How do you grip a surface that is part grease and part acid? The site here, on a formate dehydrogenase from Methylobacterium, mixes hydrophobic side chains with carboxylates across helices and loops. Covering the former frees them from water, while covering the latter costs energy unless something replaces their hydrogen bonds.

The binder is a nanobody with three binding loops, CDR1 to CDR3, numbered sequentially along the chain. All structures and binding effects below are computed estimates, and none has been tested experimentally.

Target sequence: MSEPPADAETFLAATDTIAALRSDLSPLEAGLLAGLSLKLAADTRSFARVFALEHALVLRALEILVDLGLLATTARNARTQRCHYEATEEGQMLLRALRSEAAREHSRNS

Starting nanobody: QVQLVESGGGLVRTGGSLRLSCAASGSTSSIFSTKWYRQAPGLQREWIATIYFSGLTKYASSVEGRFTGSRENEETVYLYLNNLEPEDTAVYYCEVQTFAGPKSYWGQGTQVTVSS

Predicted complex (target, then binder):
Amino acid sequence: MSEPPADAETFLAATDTIAALRSDLSPLEAGLLAGLSLKLAADTRSFARVFALEHALVLRALEILVDLGLLATTARNARTQRCHYEATEEGQMLLRALRSEAAREHSRNS
Amino acid sequence: QVQLVESGGGLVRTGGSLRLSCAASGSTSSIFSTKWYRQAPGLQREWIATIYFSGLTKYASSVEGRFTGSRENEETVYLYLNNLEPEDTAVYYCEVQTFAGPKSYWGQGTQVTVSS
Repeated sequence: MSEPPADAETFLAATDTIAALRSDLSPLEAGLLAGLSLKLAADTRSFARVFALEHALVLRALEILVDLGLLATTARNARTQRCHYEATEEGQMLLRALRSEAAREHSRNS
Repeated sequence: QVQLVESGGGLVRTGGSLRLSCAASGSTSSIFSTKWYRQAPGLQREWIATIYFSGLTKYASSVEGRFTGSRENEETVYLYLNNLEPEDTAVYYCEVQTFAGPKSYWGQGTQVTVSS
């Protein structure tokens, strides 16, 4: 039928769920985590391209997530400023909470 | 800093239509989402629609099929209210979140009154 929108609905729902679990995060910060969880992007340039955002905004969001201890930078390209990132242990706990929320909805009898 | 102005409310007969707008000004940072809520006197504020930056929309079941949200541009979102009923009478608010901050911005609201 129609091409699924590149997980857009799933990504936006995950972003909203993360923001609800951590209300101190901006939508962009929650989106970086959601994108990582859904395997949509693991570096700042890829995330910026997929979501048509300014790379500088994504870099600032990554810095905040690093400062909060949710993500860690694994590589950096000094020329392009591209940063690769991964979830920390605390970040993984948050992403597990996201998945548990989805699992609770599925285990509920309809 | 973002300021929001809702407009387009008014008095309309049952079955009528209105177009609400939510216009953002001030900081031109990219908007992530615009959400519409309504509040009738004595009731809790009710979420009714979300319009994301991508154009994806979601609706509460109470309005799905009658209300349509659309993004005109980076600053302005419309909510088309069709087949209005007296129970749609409420103050309608928009809430904007930008990509950069967790803070939500709210307008002062626009009154919609549907007469029988």

## Design 1: CDR2 and CDR3

Q: What does Tyr52→Ile/Lys58→Ile/Phe99→Trp do to the nanobody? In CDR2, Tyr52 packs against target Leu12 and hydrogen-bonds to Asp16, while Lys58 rests on Glu9. In CDR3, Phe99 touches target Leu53 and makes backbone hydrogen bonds with Ser26 and Leu28.

A: It scores above the start, and all three swaps carry forward. Trp99 keeps the backbone bonds and spreads across target Phe11, Pro27, Leu28, Phe51 and Leu53. Both isoleucines meet Leu12, Ile58 only lightly, and binder Phe53 gains target Phe11. The larger ring's hydrophobic coverage may outweigh the lost Asp16 bond, though no swap is tested alone.

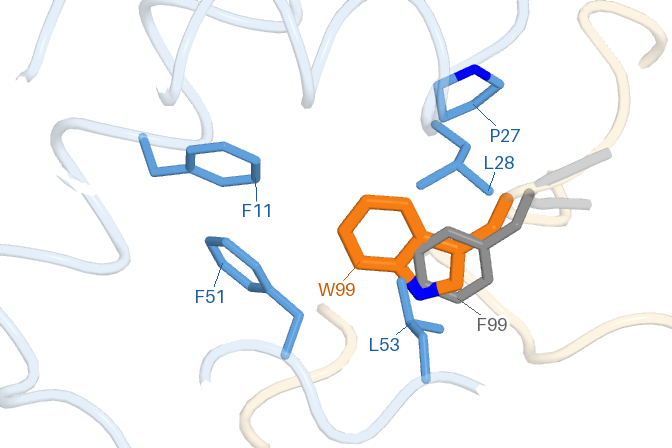
Phe99→Trp beside Phe11, Pro27, Leu28, Phe51 and Leu53, with the old side chain gray, the new one orange and target residues blue. The close-ups each come from a single predicted structure, whose polar contacts are dashed; the text goes by what most predictions agree on, which may be fewer bonds.

## Design 2: positions 101 and 102

Q: How does Gly101→Leu/Pro102→Tyr fare in CDR3? Gly101 grazes target Ser26 and Pro27, and Pro102 sits against Ser26.

A: It scores far below the best design so far, with no reliable binding pose. Two bulky side chains may crowd the target's loop, or losing the proline may change CDR3's shape.

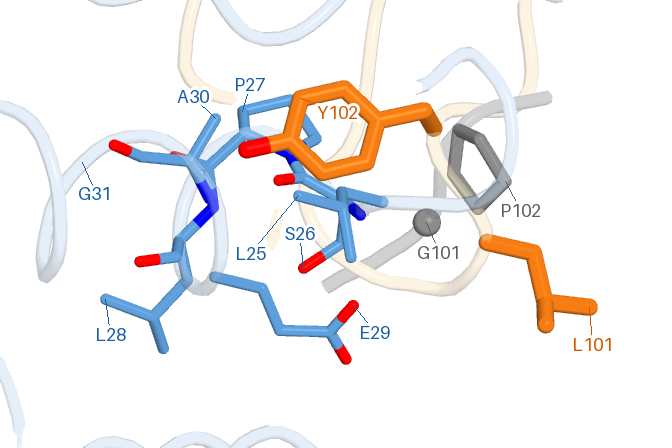
Gly101→Leu/Pro102→Tyr overlaid on the earlier pose, near target residues Leu25 through Gly31.

## Design 3: CDR1

Q: What follows from Ser30→Val/Phe32→Gly? Ser30 has no lasting target contact, while Phe32 lies against target Leu12, Thr15 and Pro27.

A: The pair scores far below the best design so far and cannot be placed confidently. Glycine probably leaves a hole where the ring bridged the target's helix and Pro27.

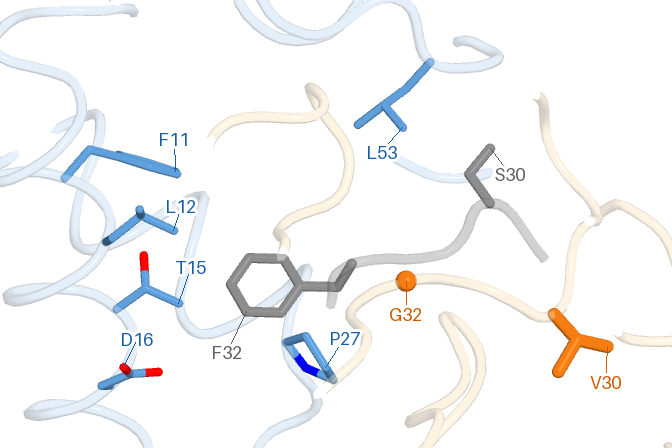
Ser30→Val/Phe32→Gly with target residues including Leu12, Thr15, Asp16 and Pro27.

## Design 4: position 101

Q: What about Gly101→Ser alone, where the glycine just brushes target Ser26 and Pro27?

A: Serine scores above glycine and is kept. It brushes the same two residues, so the contacts don't explain the gain. A small side chain might steady the loop without crowding it.

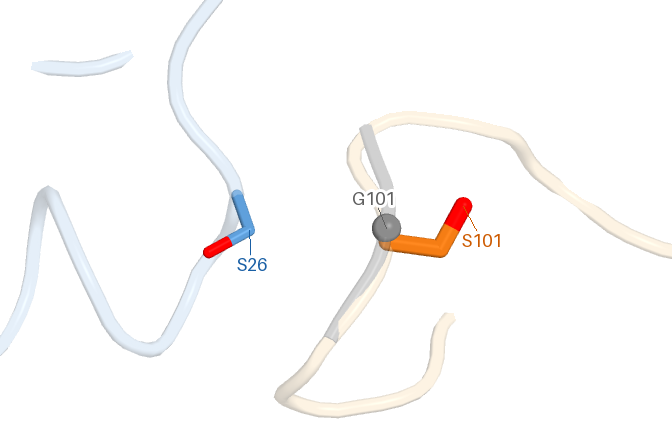
Gly101→Ser next to target Ser26.

## Design 5: two tyrosines

Q: How does Ile52→Tyr/Ile58→Tyr compare? Ile52 now contacts target Ala8 and Leu12, and Ile58 skims Leu12.

A: This scores above the best design so far and takes its place. Tyr52 covers Leu12 and restores the hydrogen bond to Asp16, Tyr58 lightly touches Glu9, and binder Leu56 picks up Leu12. Tyrosine plausibly suits position 52 because it offers a ring to the leucine and a hydroxyl to the acid one helical turn away.

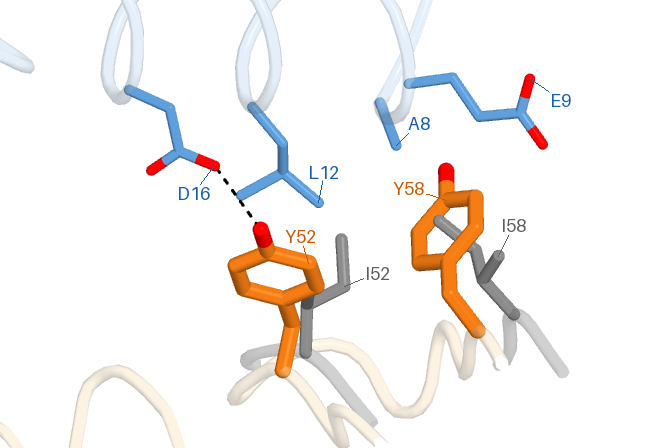
Ile52→Tyr/Ile58→Tyr facing target Ala8, Glu9, Leu12 and Asp16.

## Design 6: positions 52, 101 and 102

Q: Where does Tyr52→Val/Ser101→Val/Pro102→Ser land? Tyr52 engages target Leu12 and Asp16, Ser101 grazes Ser26 and Pro27, and Pro102 rests on Asp24 and Ser26.

A: It scores far below the best design so far. Val52 holds Leu12 but cannot bond to Asp16, Val101 keeps the same light contacts, and Ser102 only skims target Ser23 through Pro27. The missing hydrogen bond and looser loop packing could both contribute.

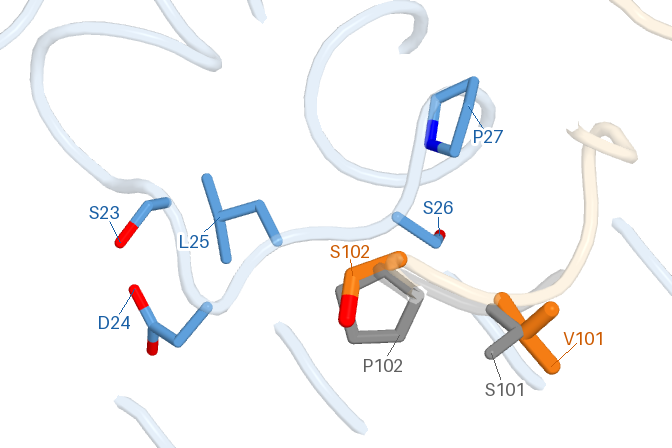
Ser101→Val/Pro102→Ser along target residues Ser23 through Pro27.

## Design 7: two aspartates and a methionine

Q: What is the effect of Tyr58→Asp/Gln97→Met/Ser101→Asp? Tyr58 brushes target Glu9, CDR3's Gln97 leans on Pro27, and Ser101 lies lightly on Ser26 and Pro27.

A: The result scores below the best design so far. Met97 and Asp101 keep their predecessors' contacts, but Asp58 has no consistent partner. Added negative charge is probably unwelcome on an acidic site, especially near Glu9.

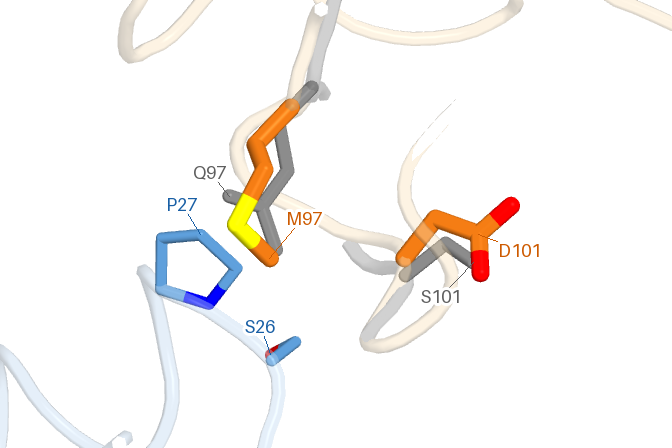
Gln97→Met/Ser101→Asp beside target Ser26 and Pro27.

## Design 8: positions 53 and 100

Q: What happens with Phe53→Ile/Ala100→His? The binder's Phe53, in CDR2, packs against target Leu12 and Phe51, while Ala100 in CDR3 just reaches Ser26.

A: It scores far below the best design so far, and the nanobody shifts. Ile53 loses regular contact, His100 meets target Leu57, and Trp99 lets go of target Phe51 and Leu53. Binder Phe32 now touches Asp16 and binder Lys35 forms a salt bridge with it, apparently poor compensation for the lost hydrophobic packing.

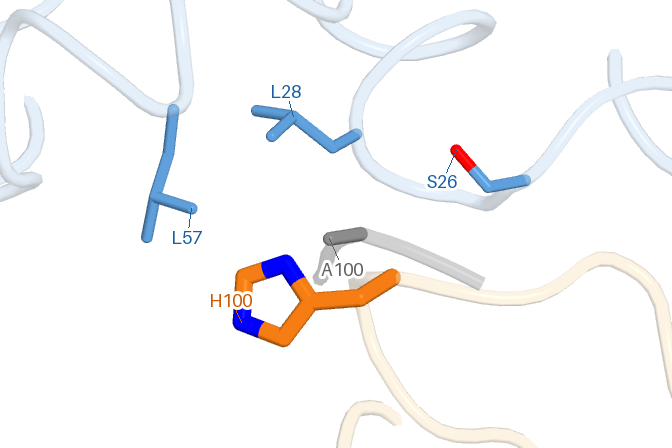
Ala100→His with target Ser26, Leu28 and Leu57.

## Design 9: opposite charges

Q: How about Phe32→Glu/Ser101→Lys? Phe32 covers target Leu12, Thr15 and Pro27, and Ser101 sits at the edge of Ser26 and Pro27.

A: These swaps score far below the best design so far, leaving the pose uncertain. Glutamate would put a charge on a largely nonpolar patch close to Asp16, a likely mismatch, though the lysine may also matter.

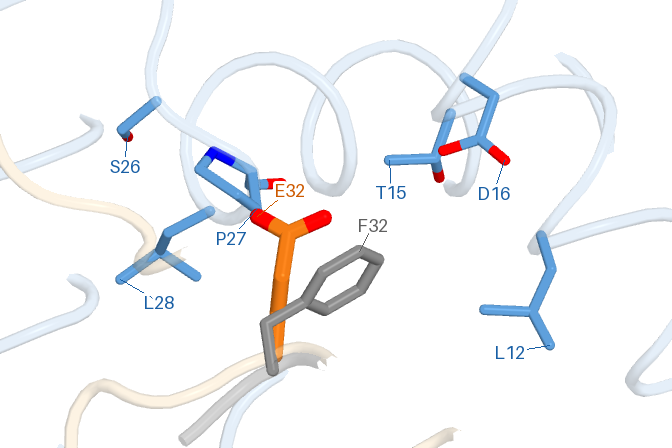
Phe32→Glu superimposed on the earlier pose, near target Leu12, Thr15, Asp16 and Pro27.

## Design 10: positions 52 and 58

Q: What does Tyr52→Leu/Tyr58→Trp bring? Tyr52 contacts target Leu12 and bonds to Asp16, while Tyr58 grazes Glu9.

A: It scores far below the best design so far. Both new side chains pack against Leu12, but binder Leu56 loses that contact and the Asp16 bond disappears. The tryptophan may merely displace a neighbor, leaving little to offset the missing hydroxyl.

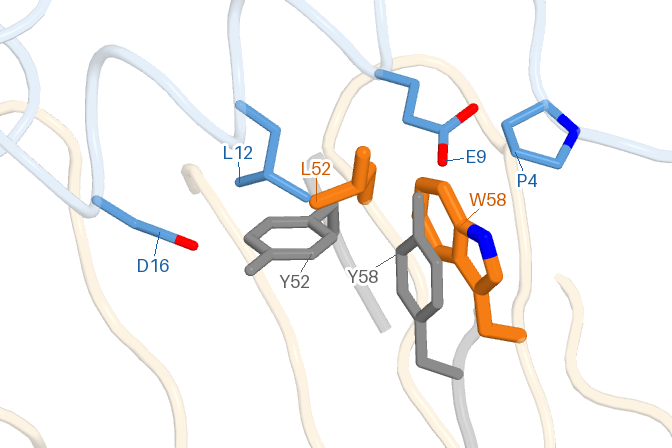
Tyr52→Leu/Tyr58→Trp near target Pro4, Glu9, Leu12 and Asp16.

## Design 11: CDR1 and CDR2

Q: How does Phe32→Tyr/Leu56→Ile/Tyr58→His fare? Phe32 lies on target Leu12, Thr15 and Pro27. Leu56, in CDR2, covers Ala8, Glu9 and Leu12, and Tyr58 is in faint contact with Glu9.

A: The trio scores above the best design so far and carries forward. Tyr32 and Ile56 preserve the old packing, while Tyr32 adds a hydrogen bond to Asp16 and His58 makes one to Glu9. Satisfying both acids without giving up hydrophobic contact is the likely benefit.

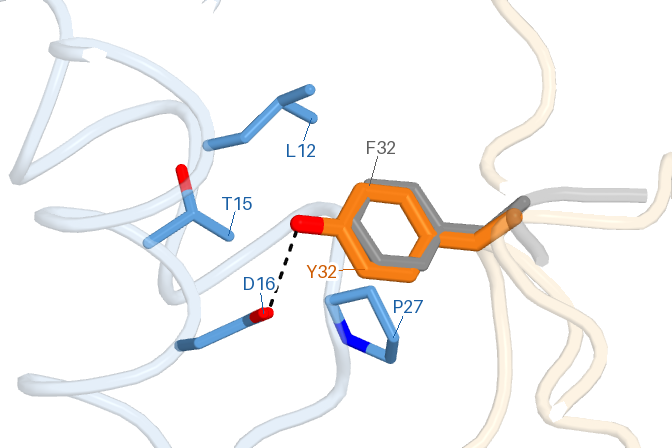
Phe32→Tyr among target Leu12, Thr15, Asp16 and Pro27.

## Design 12: three conservative swaps

Q: What comes of Tyr32→Phe/Ile56→Leu/Ser101→Thr? Tyr32 spans target Leu12, Thr15 and Pro27 and bonds to Asp16. Ile56 covers Ala8, Glu9 and Leu12, and Ser101 skims Ser26 and Pro27.

A: This version scores below the best design so far. Phe32 keeps the packing but loses the bond, Leu56 trades target Ala8 for Pro4, and Thr101 touches what serine did. That fits a useful role for Tyr32's hydroxyl without isolating it.

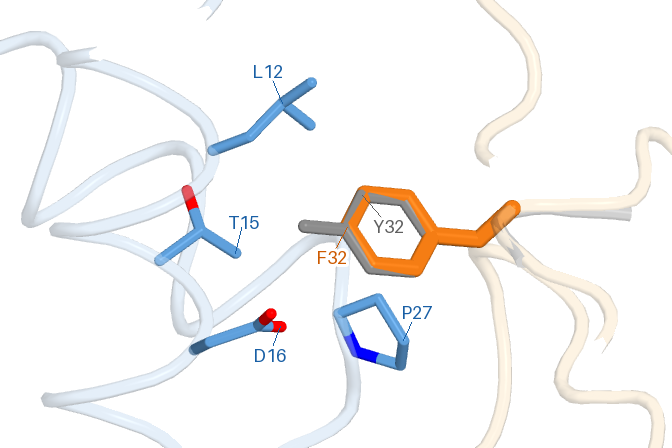
Tyr32→Phe against target Leu12, Thr15, Asp16 and Pro27.

## Design 13: two arginines and a tyrosine

Q: How does the acidic site respond to Tyr32→Arg/Ala100→Tyr/Pro102→Arg? Tyr32 engages target Leu12, Thr15, Asp16 and Pro27. Ala100 grazes Ser26, and Pro102 rests along Asp24, Leu25 and Ser26.

A: The design scores far below the best design so far, and no dependable pose emerges. Arginine could in principle pair with an aspartate, but here it replaces two closely packed rings, so shape may matter more than charge.

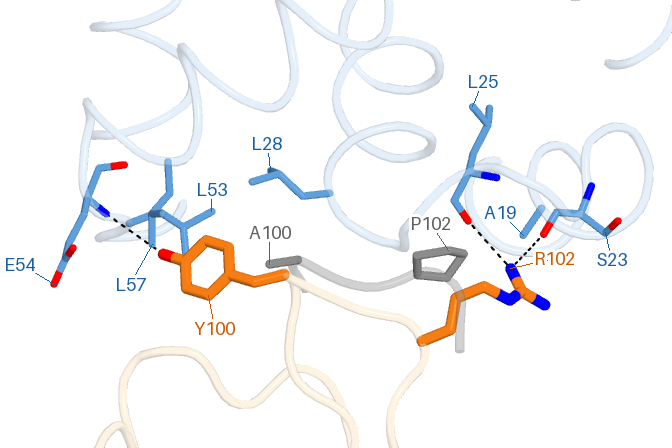
Ala100→Tyr/Pro102→Arg with target residues including Ser23, Leu25, Leu28, Leu53 and Leu57.

## Design 14: positions 32, 56 and 101

Q: And Tyr32→Arg/Ile56→Leu/Ser101→Pro? Tyr32 bridges the target's helix and Pro27, Ile56 sits on Ala8, Glu9 and Leu12, and Ser101 brushes Ser26 and Pro27.

A: This too scores far below the best design so far, without a trustworthy pose. Leu56 appeared in earlier well-placed designs, so suspicion falls on the arginine or on a proline that could bend CDR3.

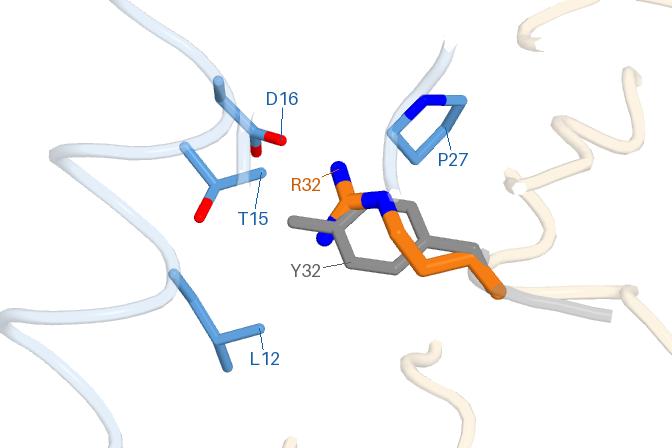
Tyr32→Arg overlaid on the earlier pose, beside target Leu12, Thr15, Asp16 and Pro27.

## Design 15: all three loops

Q: Where does Tyr32→Ile/Ser54→Tyr/Ser101→Asn fall? Tyr32 contacts target Leu12, Thr15, Asp16 and Pro27. Ser54, in CDR2, grazes Leu12, and Ser101 grazes Ser26 and Pro27.

A: It scores far below the best design so far, and its placement is unresolved. Isoleucine is hydrophobic but lacks tyrosine's flat face and hydroxyl, which may be the trouble. A large ring at 54 could also crowd the helix.

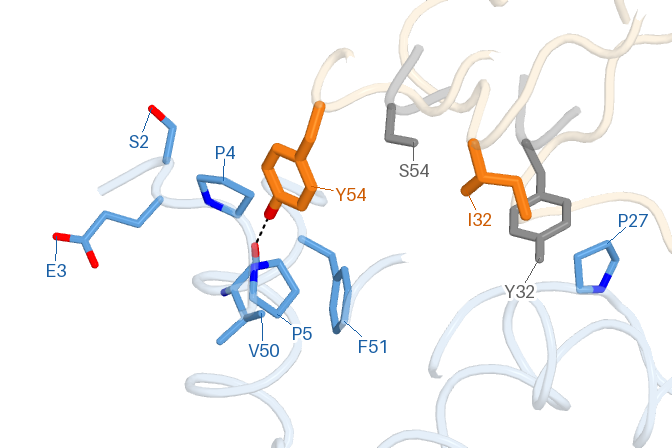
Tyr32→Ile/Ser54→Tyr with target residues including Pro4, Pro27, Val50 and Phe51.

## Design 16: positions 32, 56 and 99

Q: What does Tyr32→Phe/Ile56→Leu/Trp99→Phe do? Tyr32 and Ile56 flank target Leu12, with Tyr32 bonded to Asp16. Trp99 covers target Phe11, Pro27, Leu28, Phe51 and Leu53.

A: It scores far below the best design so far. Phe99 retains the backbone bonds to Ser26 and Leu28 but none of that packing, and binder Phe53 loses Leu12 and Phe51. Phe32 lacks the Asp16 bond and Leu56 misses Ala8, although binder Lys35 gains a salt bridge to Asp16. Design 12 shared the first two swaps and fell less, which points toward the tryptophan, though position 101 also differs.

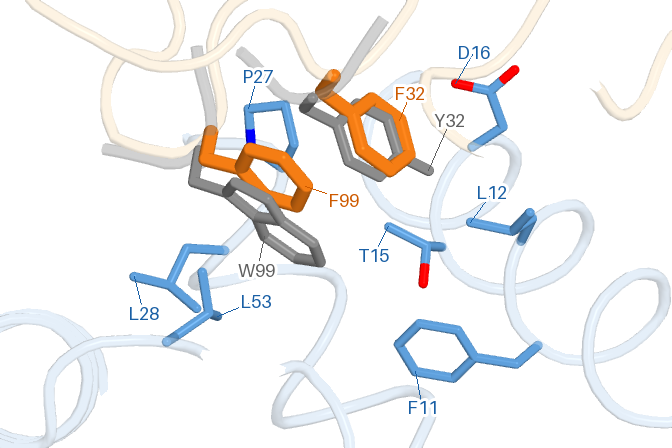
Tyr32→Phe/Trp99→Phe with target Phe11, Leu12, Asp16, Pro27, Leu28 and Leu53.

## Design 17: aliphatic side chains

Q: How does Phe53→Leu/Thr98→Ile/Pro102→Ile compare? Binder Phe53 lies against target Leu12 and Phe51. In CDR3, Thr98 brushes Pro27, and Pro102 lines Asp24, Leu25 and Ser26.

A: The combination scores far below the best design so far, with no convincing pose. Losing the aromatic ring or the proline's rigidity could be responsible, but the swaps cannot be separated.

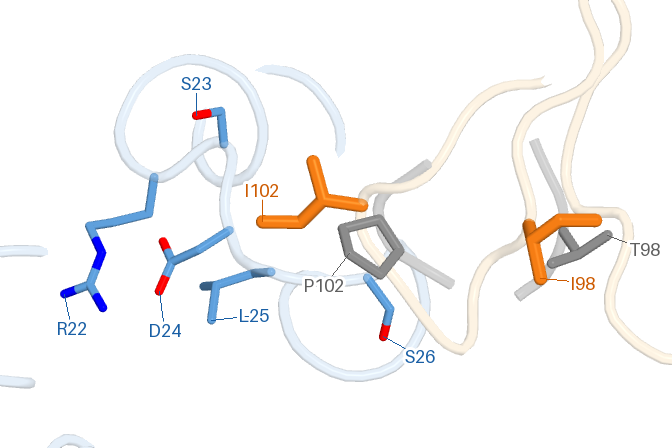
Thr98→Ile/Pro102→Ile superimposed on the earlier pose, along target Arg22 through Ser26.

## What the target wants

Design 11 is the overall best, with a confidently predicted interface, and scores far above the start. Its net swaps are Phe32→Tyr/Leu56→Ile/Lys58→His/Phe99→Trp/Gly101→Ser.

Final nanobody: QVQLVESGGGLVRTGGSLRLSCAASGSTSSIYSTKWYRQAPGLQREWIATIYFSGITHYASSVEGRFTGSRENEETVYLYLNNLEPEDTAVYYCEVQTWASPKSYWGQGTQVTVSS

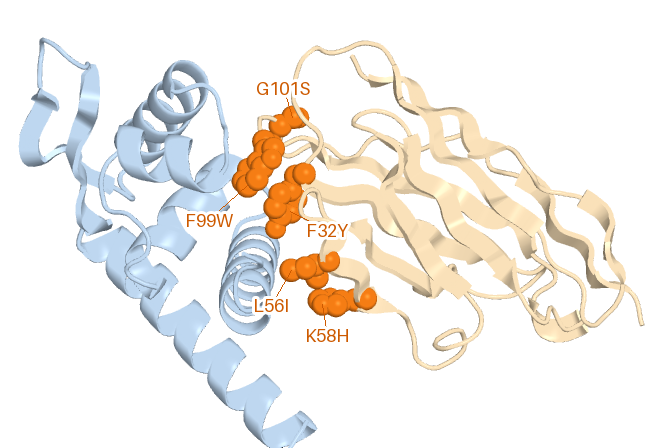
The final complex, with the target pale blue, the nanobody pale orange and side chains that differ from the start as orange spheres.

The predictions favor aromatic rings on the hydrophobic core of this site. Binder Trp99 covers target Phe11, Pro27, Leu28, Phe51 and Leu53 while its backbone bonds to Ser26 and Leu28, and binder Phe53 links Leu12 with Phe51. For the acids, they favor neutral hydrogen-bond partners: tyrosines at binder positions 32 and 52, which pack on Leu12 and reach Asp16, and histidine at 58 for Glu9.

Around these, the preferred binder has an aliphatic side chain at 56 against the helix, Gln97 on target Pro27, a small serine at 101 and proline at 102 along the target's loop. The predictions argue against nonaromatic residues at 32 or 53, a smaller ring at 99, extra negative charge, added bulk at 100 or 101, and replacing Pro102. Most of these warnings come from combined swaps, so they are firmer as a pattern than for any single residue.